# Substitutions in a minibinder against a Pseudomonas AraC effector-binding domain

Target, an AraC effector-binding domain-containing protein from Pseudomonas: MSLEIVDHPSIEVMGLLFEPGKGEDIAGLWRRFASQVGSIPDRVGDSDWYGVSWQQAGALHYLAAVATEPGASVPSGLLRQEIPAGRYARYVHLGTAPGVATSFRRLFAELLPARGLQPRPGACFEHYTEAFTGIDAQDSQIFLYVPVF

Starting minibinder, 73 residues: SLMELFDKIEKKLLKKKEEKKSRGEFLTLEELQEVVEEEFAKYLEENGIEYTEEVKTLIDSAYAEQALAVNWN

A model of the two together, with the target as the first chain:
């Protein structure tokens, strides 16, 4: 069970924005994005996927994304975002992708306070690698990042 | 405790999601935000906690986490 504090470089990501109330859940968003990912020029890391969450103007945003080279052209219907460089708490989630929320809750309510760490405003993200073996796989690893002071 | 607060928020949102699903409806982000804000306000009052920038960051984080949880499947 590992929580590490890391300095993470900035990441430029490109993906599909979640649109609540449109009859598509986040699993569906990911399936739709996966069908479109081949159109993204200059993708970095064939096995790397990013789920990015941030708040803007009082609304939650979630992006199902991949990393790209800086300045990659943005295909129609996709959104570019930058995950800023900085200090993050990195947590290894063991379990399903839907189960990630329980791990974030534990981070915010238990693990960060226990270490005297405070979440910093900004995007949290999920990093999916070759250690991710499927949305419903109990033996998957997903890396979770919370910006911290 | 913050853990109990987050558990309470999650239970309320899942119950409301199931009630709306039985009517062929979806939980809106506004409804989600209302539950989170209400429960956080109660928690702060009950524990005598002052609203600060650190508390605002926790509220924003709870909102984001709960929105993800409710919308995953």
């Amino acid at each position: 069970m590992s929580l590490e504090i890391v300095d993470h470089p900035s990441i430029e990501v490109m993906g599909l924005l979640f649109e609540p109330g449109k009859g598509e859940d986040i699993a569906g968003l990911w399936r739709r994005f996966a069908s479109q990912v081949g159109s993204i020029p200059d993708r970095v890391g064939d096995s790397d996927w990013y789920g990015v969450s941030w708040q803007q103007a009082g609304a939650l945003h979630y992006l199902a994304a991949v990393a790209t080279e800086p300045g990659a052209s943005v295909p129609s219907g996709l959104l570019r975002q930058e995950i800023p460089a900085g200090r993050y708490a990195r947590y290894v989630h063991l379990g399903t992708a839907p189960g990630v929320a329980t791990s974030f809750r534990r981070l915010f309510a238990e693990l960060l306070p226990a270490r005297g760490l405070q979440p910093r405003p900004g995007a949290c993200f999920e990093h999916y690698t070759e250690a991710f073996t499927g949305i419903d796989a109990q033996d998957s690893q997903i890396f979770l990042y919370v910006p911290v002071f | 405790s913050l853990m109990e607060l987050f558990d309470k928020i999650e239970k309320k949102l899942l119950k409301k999601k199931e009630e709306k699903k039985s009517r062929g409806e979806f939980l809106t982000l506004e409804e989600l935000q209302e539950v989170v804000e209400e429960e956080f306000a109660k928690y702060l009052e009950e524990n005598g906690i002052e609203y600060t920038e650190e508390v605002k960051t926790l509220i924003d984080s709870a909102y984001a986490e709960q929105a993800l949880a409710v919308n995953w499947n």

The binder began with its first helix against the target helix bearing Arg105, Phe108 and Ala109. Its third helix ran from the target loop around Pro119, past strand residues Gln55 and Leu60, to a nonpolar patch around Ile26 and Trp30. Its second helix and the preceding loop met target Pro20 and Gly23.

All structures and binding outcomes here were computed, so experiments might show something different. Each mutant was made from, and compared with, the reference, meaning the best binder up to that point.

## 1. Positions 60 and 63

This mutant changed aspartate 60 to arginine and tyrosine 63 to leucine. Both old residues touched target Gln55; Tyr63 also met target Ala59 and Leu60, hydrogen-bonding to the latter's backbone.

The pair was a predicted setback and was dropped. The binder could not be placed reliably, so neither substitution could be singled out, although leucine lacks tyrosine's hydrogen-bonding hydroxyl.

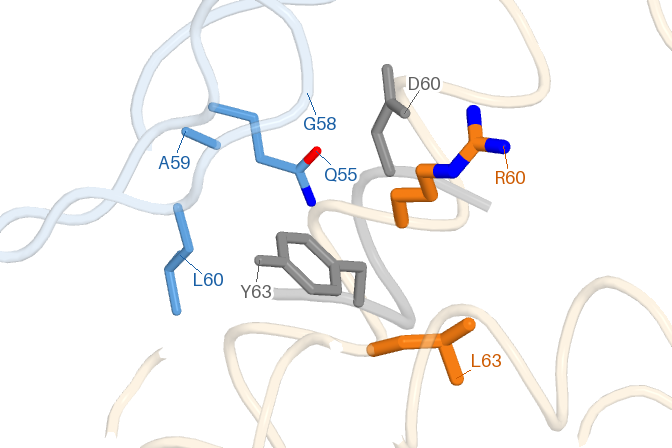
Aspartate 60 to arginine and tyrosine 63 to leucine, with old side chains gray, new ones orange, and target Gln55, Ala59 and Leu60 blue. Dashes in these pictures mark polar contacts in a single prediction; only those that persist from model to model count as bonds in the text.

## 2. Position 72

Tryptophan 72 was changed to methionine. It had rested among target Ile26, Ala27, Trp30, Ala97 and Pro98, sharing a backbone hydrogen bond with Ala27.

The methionine form was predicted to grip far less tightly, and its position was uncertain. A flexible chain, though nonpolar, probably could not replace the broad indole ring.

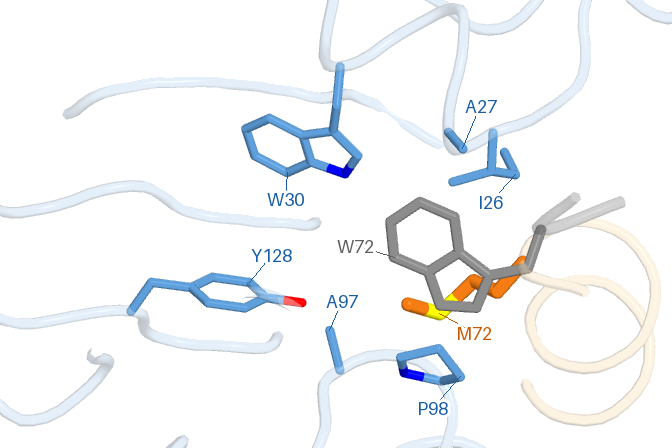
Tryptophan 72 to methionine, with target Ile26, Trp30 and Pro98.

## 3. Position 71

Asparagine 71, which touched target Phe18 and shared a backbone hydrogen bond with target Ile26, became glycine.

Carrying glycine, the binder was predicted to bind worse than the reference. No dependable arrangement emerged, but removing the side chain may have cost packing and loosened the helix end.

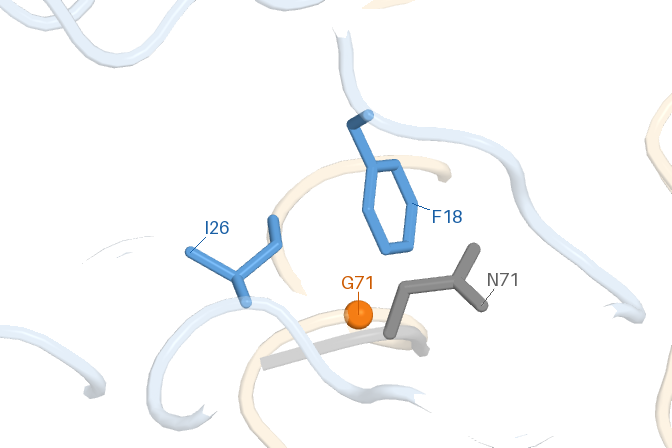
Asparagine 71 to glycine, beside target Phe18 and Ile26.

## 4. Positions 3 and 54

This mutant combined methionine 3 to isoleucine with glutamate 54 to glutamine. Met3 lay against target Ala109, while Glu54 grazed target Gln118.

The variant showed improved predicted binding and became the reference. Ile3 reached target Glu110 as well as Ala109, and Gln54 settled against Gln118. Binder Leu68 gained target Ala101 and Phe104, although binder Tyr63 lost its hydrogen bond. Closer packing may explain the gain, which belonged to the pair jointly.

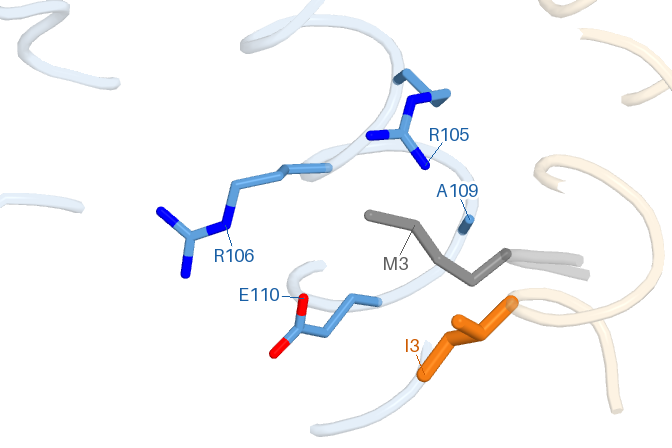
Methionine 3 to isoleucine, near target Ala109 and Glu110.

## 5. Position 3

Isoleucine 3, in contact with target Ala109 and Glu110, was changed to lysine.

When assessed computationally, the binder underperformed the reference. Lys3 kept Glu110 but left Ala109, and distant binder Trp72 lost its backbone bond to target Ala27. Nonpolar contact apparently mattered more here than an opposite charge beside Glu110.

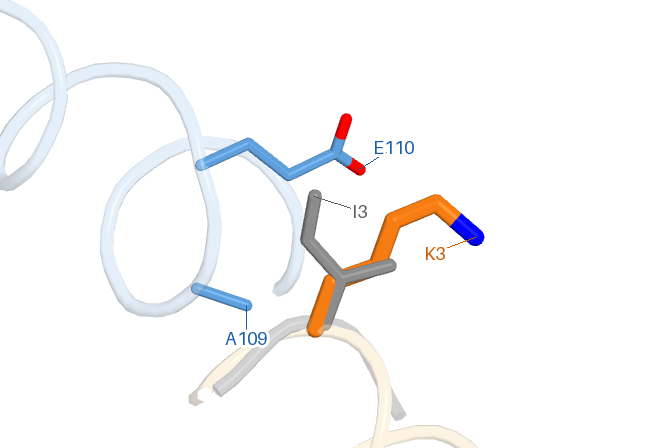
Isoleucine 3 to lysine, with target Ala109 and Glu110.

## 6. Position 7

Aspartate 7, which formed a salt bridge with target Arg105, became threonine.

With threonine in place, predicted binding fell below that of the reference. Thr7 found no lasting partner, and the backbone bond from binder Trp72 to target Ala27 disappeared. A neutral hydroxyl was probably a poor replacement for a carboxylate facing arginine.

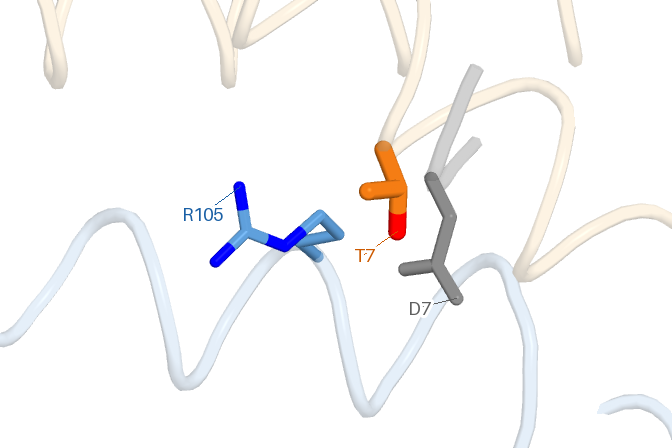
Aspartate 7 to threonine, beside target Arg105.

## 7. Position 61

Serine 61, which sat against target Phe108, was changed to tyrosine.

The prediction was a large improvement, and this mutant became the reference. Tyr61 kept Phe108, reached target Pro119, Arg120, Cys124 and Pro147, and hydrogen-bonded to the target backbone at Arg120 and Gly122. Binder Glu65 also gained a salt bridge with target Arg105. The ring probably filled space that serine had left empty, while carrying its hydroxyl out to the loop.

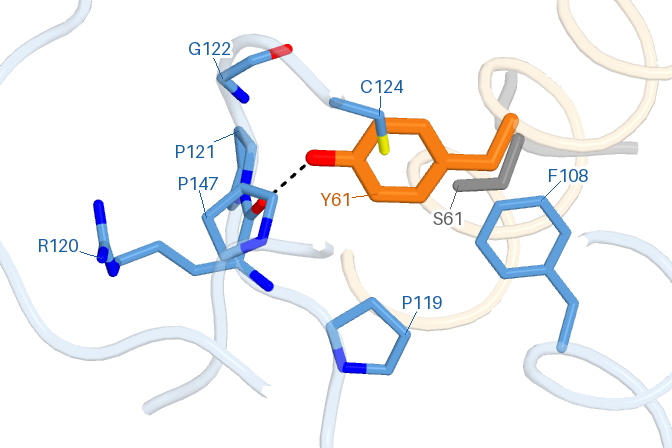
Serine 61 to tyrosine, among target Phe108, Pro119, Arg120, Gly122, Cys124 and Pro147.

## 8. Positions 65 and 72

Glutamate 65 to aspartate was paired with tryptophan 72 to methionine. Glu65 touched target Ala101, Phe104 and Phe108 and bridged to Arg105; Trp72 occupied the patch around target Trp30.

This form was expected to grip far less tightly, and its placement was unresolved. Met72 had been very damaging alone, so the cost of shortening Glu65 remained unknown.

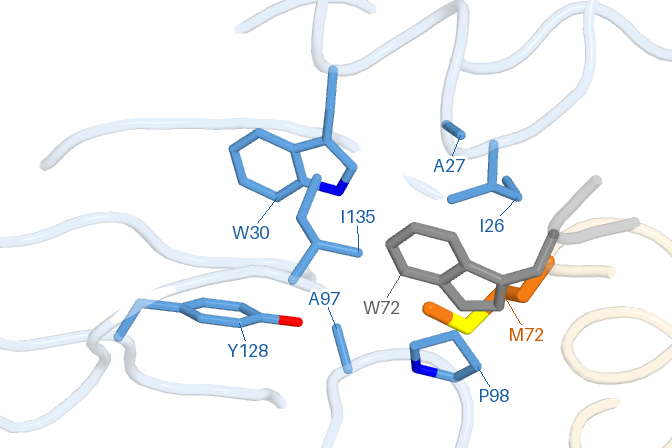
Tryptophan 72 to methionine, near target Ile26, Trp30 and Ala97.

## 9. Position 10

Glutamate 10, another salt-bridge partner of target Arg105, became proline.

Carrying proline, the binder was modelled as binding far worse than the reference. Pro10 still touched Arg105, but the salt bridge vanished, as did that of binder Asp7. Proline has neither a charge nor a backbone amide hydrogen, so it probably disturbed the first helix as well as removing an attraction.

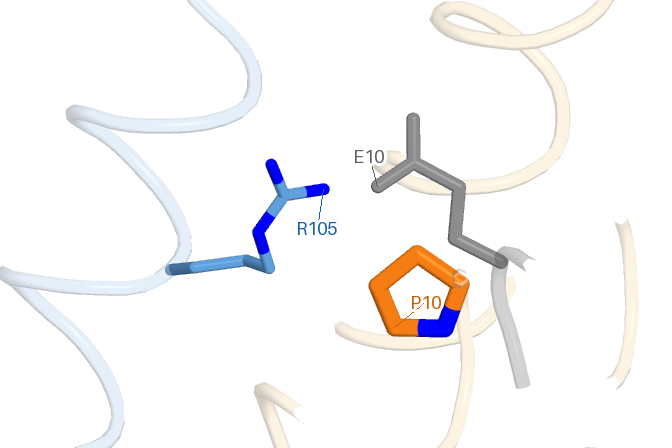
Glutamate 10 to proline, beside target Arg105.

## 10. Positions 54 and 60

This mutant changed glutamine 54 to asparagine and aspartate 60 to leucine. In the reference, Gln54 only brushed target Gln118, while Asp60 touched target Gln55 and hydrogen-bonded to it through the backbone.

The variant showed greatly reduced predicted binding. Yet Asn54 hydrogen-bonded to Gln118 and Leu60 kept the Gln55 interactions, so the contacts did not explain the loss.

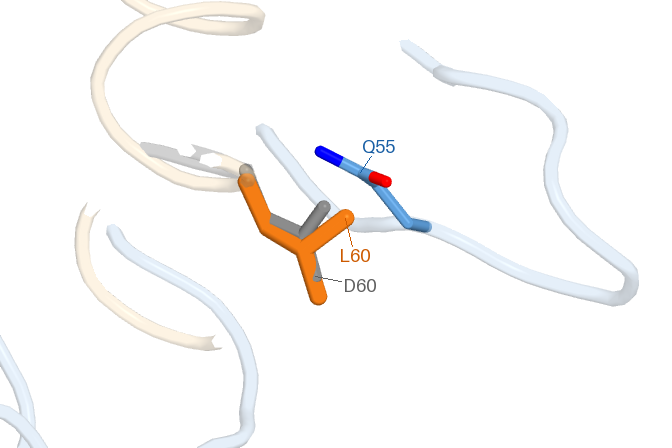
Aspartate 60 to leucine, beside target Gln55.

## 11. Position 29

Leucine 29, on the second helix against target Pro20, became methionine.

On assessment, the binder was predicted to perform like the reference, and leucine stayed. Met29 added target Leu60, but binder Phe26 lost target Gly23 and binder Tyr61 lost target Pro147. These shifts may have cancelled out.

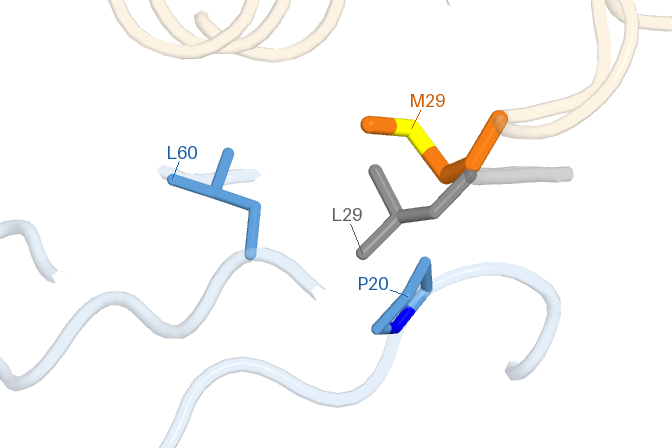
Leucine 29 to methionine, with target Pro20 and Leu60.

## 12. Position 72

Tryptophan 72, lying among target Ile26, Trp30 and Pro98, was changed to lysine.

With lysine in place, the binder fell far short of the reference in predicted binding, and no trustworthy complex resulted. As with methionine, the ring was gone, and a charge probably suited this nonpolar patch poorly.

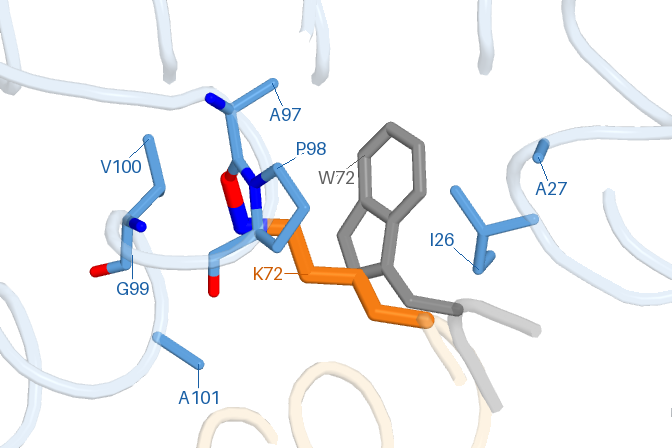
Tryptophan 72 to lysine, near target Ile26, Ala97 and Pro98.

## 13. Position 64

Alanine 64, in marginal contact with target Ser53 and Leu60, became serine.

The computed verdict was a neutral change, which was not kept. Ser64 only skimmed target Gln55 and Leu60, suggesting that its hydroxyl found no useful partner.

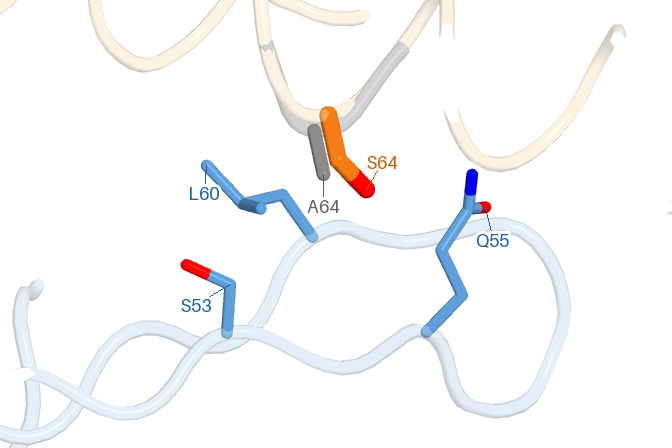
Alanine 64 to serine, with target Ser53, Gln55 and Leu60.

## 14. Position 71

Asparagine 71 was changed to phenylalanine. It had touched target Phe18 and Ile26, with a backbone hydrogen bond to the latter.

The phenylalanine form was predicted to grip far more tightly and became the reference. Phe71 preserved those interactions and added target Pro20. Binder Phe26 gained target Lys22, binder Leu29 gained target Phe18, and binder Gln33 hydrogen-bonded to the backbone of target Gly58, though some packing elsewhere was lost. An aromatic ring likely matched this hydrophobic surface better than a polar amide.

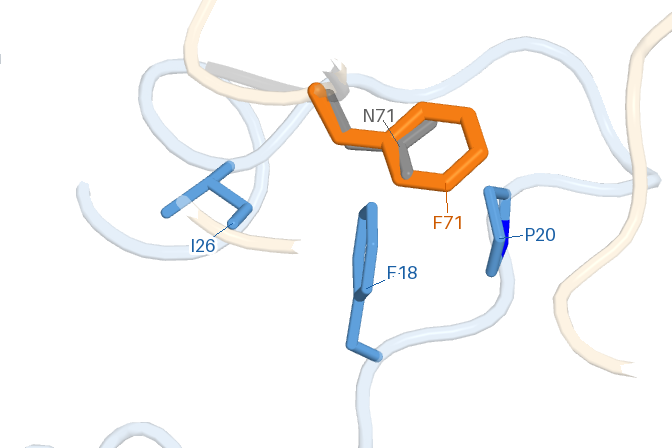
Asparagine 71 to phenylalanine, with target Phe18, Pro20 and Ile26.

## 15. Position 71

Phenylalanine 71, set against target Phe18, Pro20 and Ile26, became serine.

The variant showed sharply reduced predicted binding. Ser71 retained Phe18, Ile26 and the backbone bond but lost Pro20. Binder Phe26 left target Gly21 and Lys22, and binder Asp7 lost its salt bridge. Together with glycine and asparagine, serine pointed to nonpolar bulk as the likely need here.

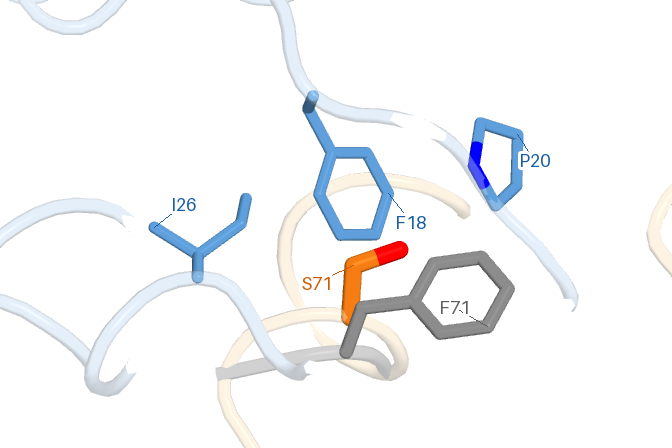
Phenylalanine 71 to serine, with target Phe18, Pro20 and Ile26.

## 16. Positions 3 and 63

Isoleucine 3 to methionine was combined with tyrosine 63 to lysine. Ile3 touched target Arg105, Ala109 and Glu110, and Tyr63 touched target Gln55 and Leu60.

Assessed together, the substitutions left predicted binding about level, and neither was kept. Met3 held the same partners, Lys63 made only glancing contact, and binder Gln33 lost its bond to target Gly58. The Tyr63 ring seemed dispensable here, unless the changes offset each other.

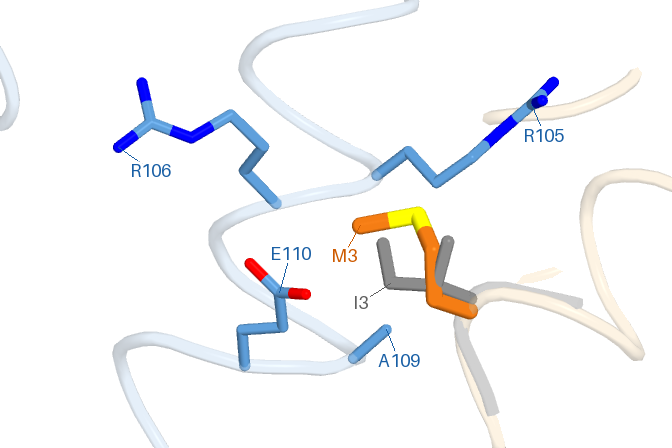
Isoleucine 3 to methionine, near target Arg105, Ala109 and Glu110.

## 17. Position 33

Glutamine 33, on the second helix, became lysine. It had touched target Ala59 and Leu60 and hydrogen-bonded to the target backbone at Gly58 and Leu60.

With lysine in place, the binder roughly matched the reference in predicted binding, and glutamine stayed. Lys33 retained only the Gly58 bond, suggesting that the other interactions contributed little.

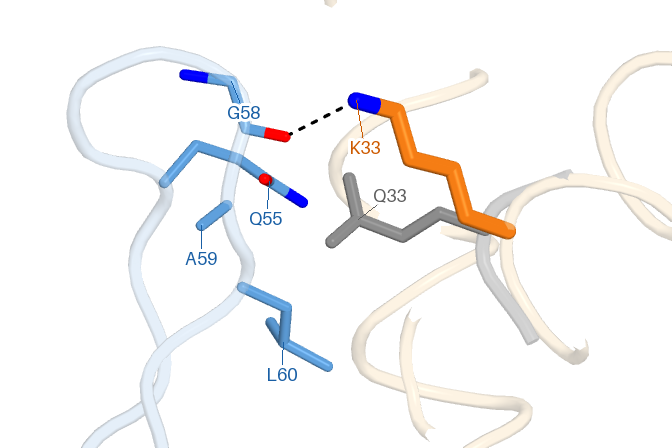
Glutamine 33 to lysine, beside target Gly58, Ala59 and Leu60.

## 18. Position 73

Asparagine 73, the binder's C-terminal residue, was changed to glutamate. It had lightly contacted target Asp25.

The predicted effect was neutral, leaving the reference unchanged. Glu73 likewise only grazed Asp25, probably too loosely for the like charges to matter.

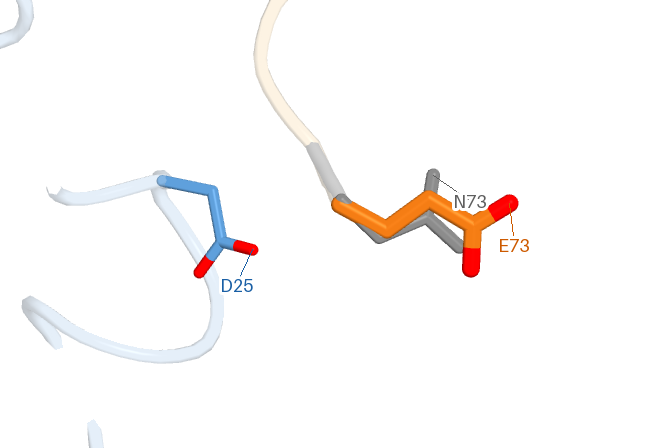
Asparagine 73 to glutamate, near target Asp25.

## 19. Positions 3 and 66

This mutant changed isoleucine 3 to tryptophan and glutamine 66 to aspartate. Ile3 met target Arg105, Ala109 and Glu110, while Gln66 just reached Arg105.

This form was predicted to grip less tightly and was set aside. Trp3 added target Arg106, Asp66 had no persistent partner, and binder Phe26, Leu29 and Gln33 lost interactions. The bulky ring may have shifted the binder, but its effect could not be separated from that of Asp66.

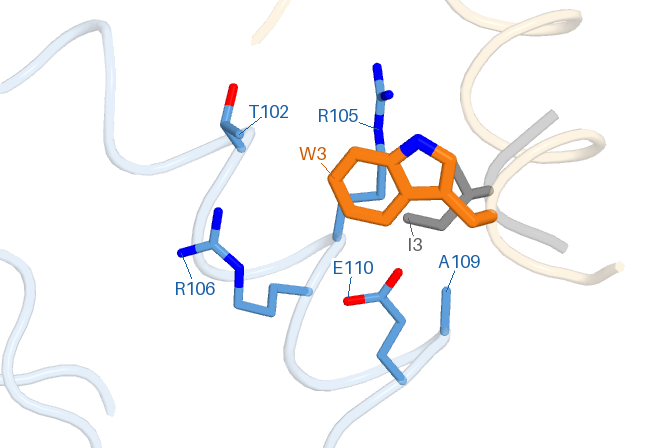
Isoleucine 3 to tryptophan, with target Arg105, Arg106, Ala109 and Glu110.

## The resulting design

Mutant 14 was the best overall, with far better predicted binding than the start and a confidently modelled interface. It carried methionine 3 to isoleucine, glutamate 54 to glutamine, serine 61 to tyrosine and asparagine 71 to phenylalanine.

Final sequence: SLIELFDKIEKKLLKKKEEKKSRGEFLTLEELQEVVEEEFAKYLEENGIEYTEQVKTLIDYAYAEQALAVFWN

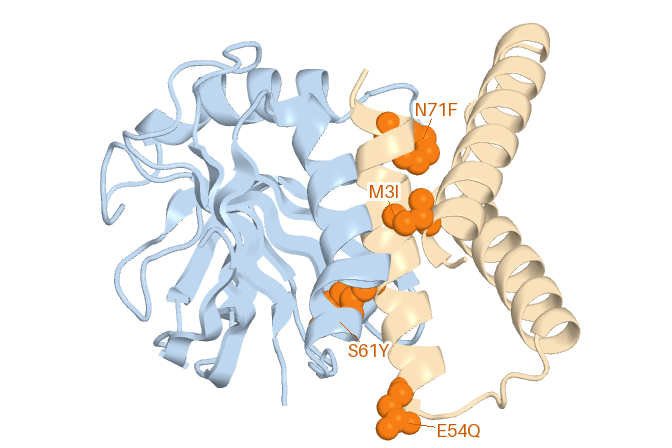
The whole final complex, with the target pale blue, the binder pale orange and side chains that differ from the start as orange spheres.

## What this target wants from a binder

The predictions favored aromatic anchors on the binder's third helix. Tyr61 combined packing near target Phe108 with hydrogen bonds to the target backbone at Arg120 and Gly122. Phe71 covered target Phe18, Pro20 and Ile26, while Trp72 met target Ile26, Ala97 and Pro98. Both large gains came from replacing a small polar residue already at the interface with a ring.

Around target Arg105, the predictions favored acidic side chains at binder positions 7 and 10, with binder Glu65 also forming a salt bridge. Position 3 seemed best served by a medium-sized nonpolar residue. Binder positions 29, 33, 64 and 73 tolerated the substitutions tried, without benefit.

The predictions argued against small residues at 71, flexible replacements for Trp72, lysine at 3, removal of the charge at 7 and proline at 10. Both mutants that replaced Asp60 also fared worse, but each carried another substitution, so the case for keeping that aspartate remained tentative.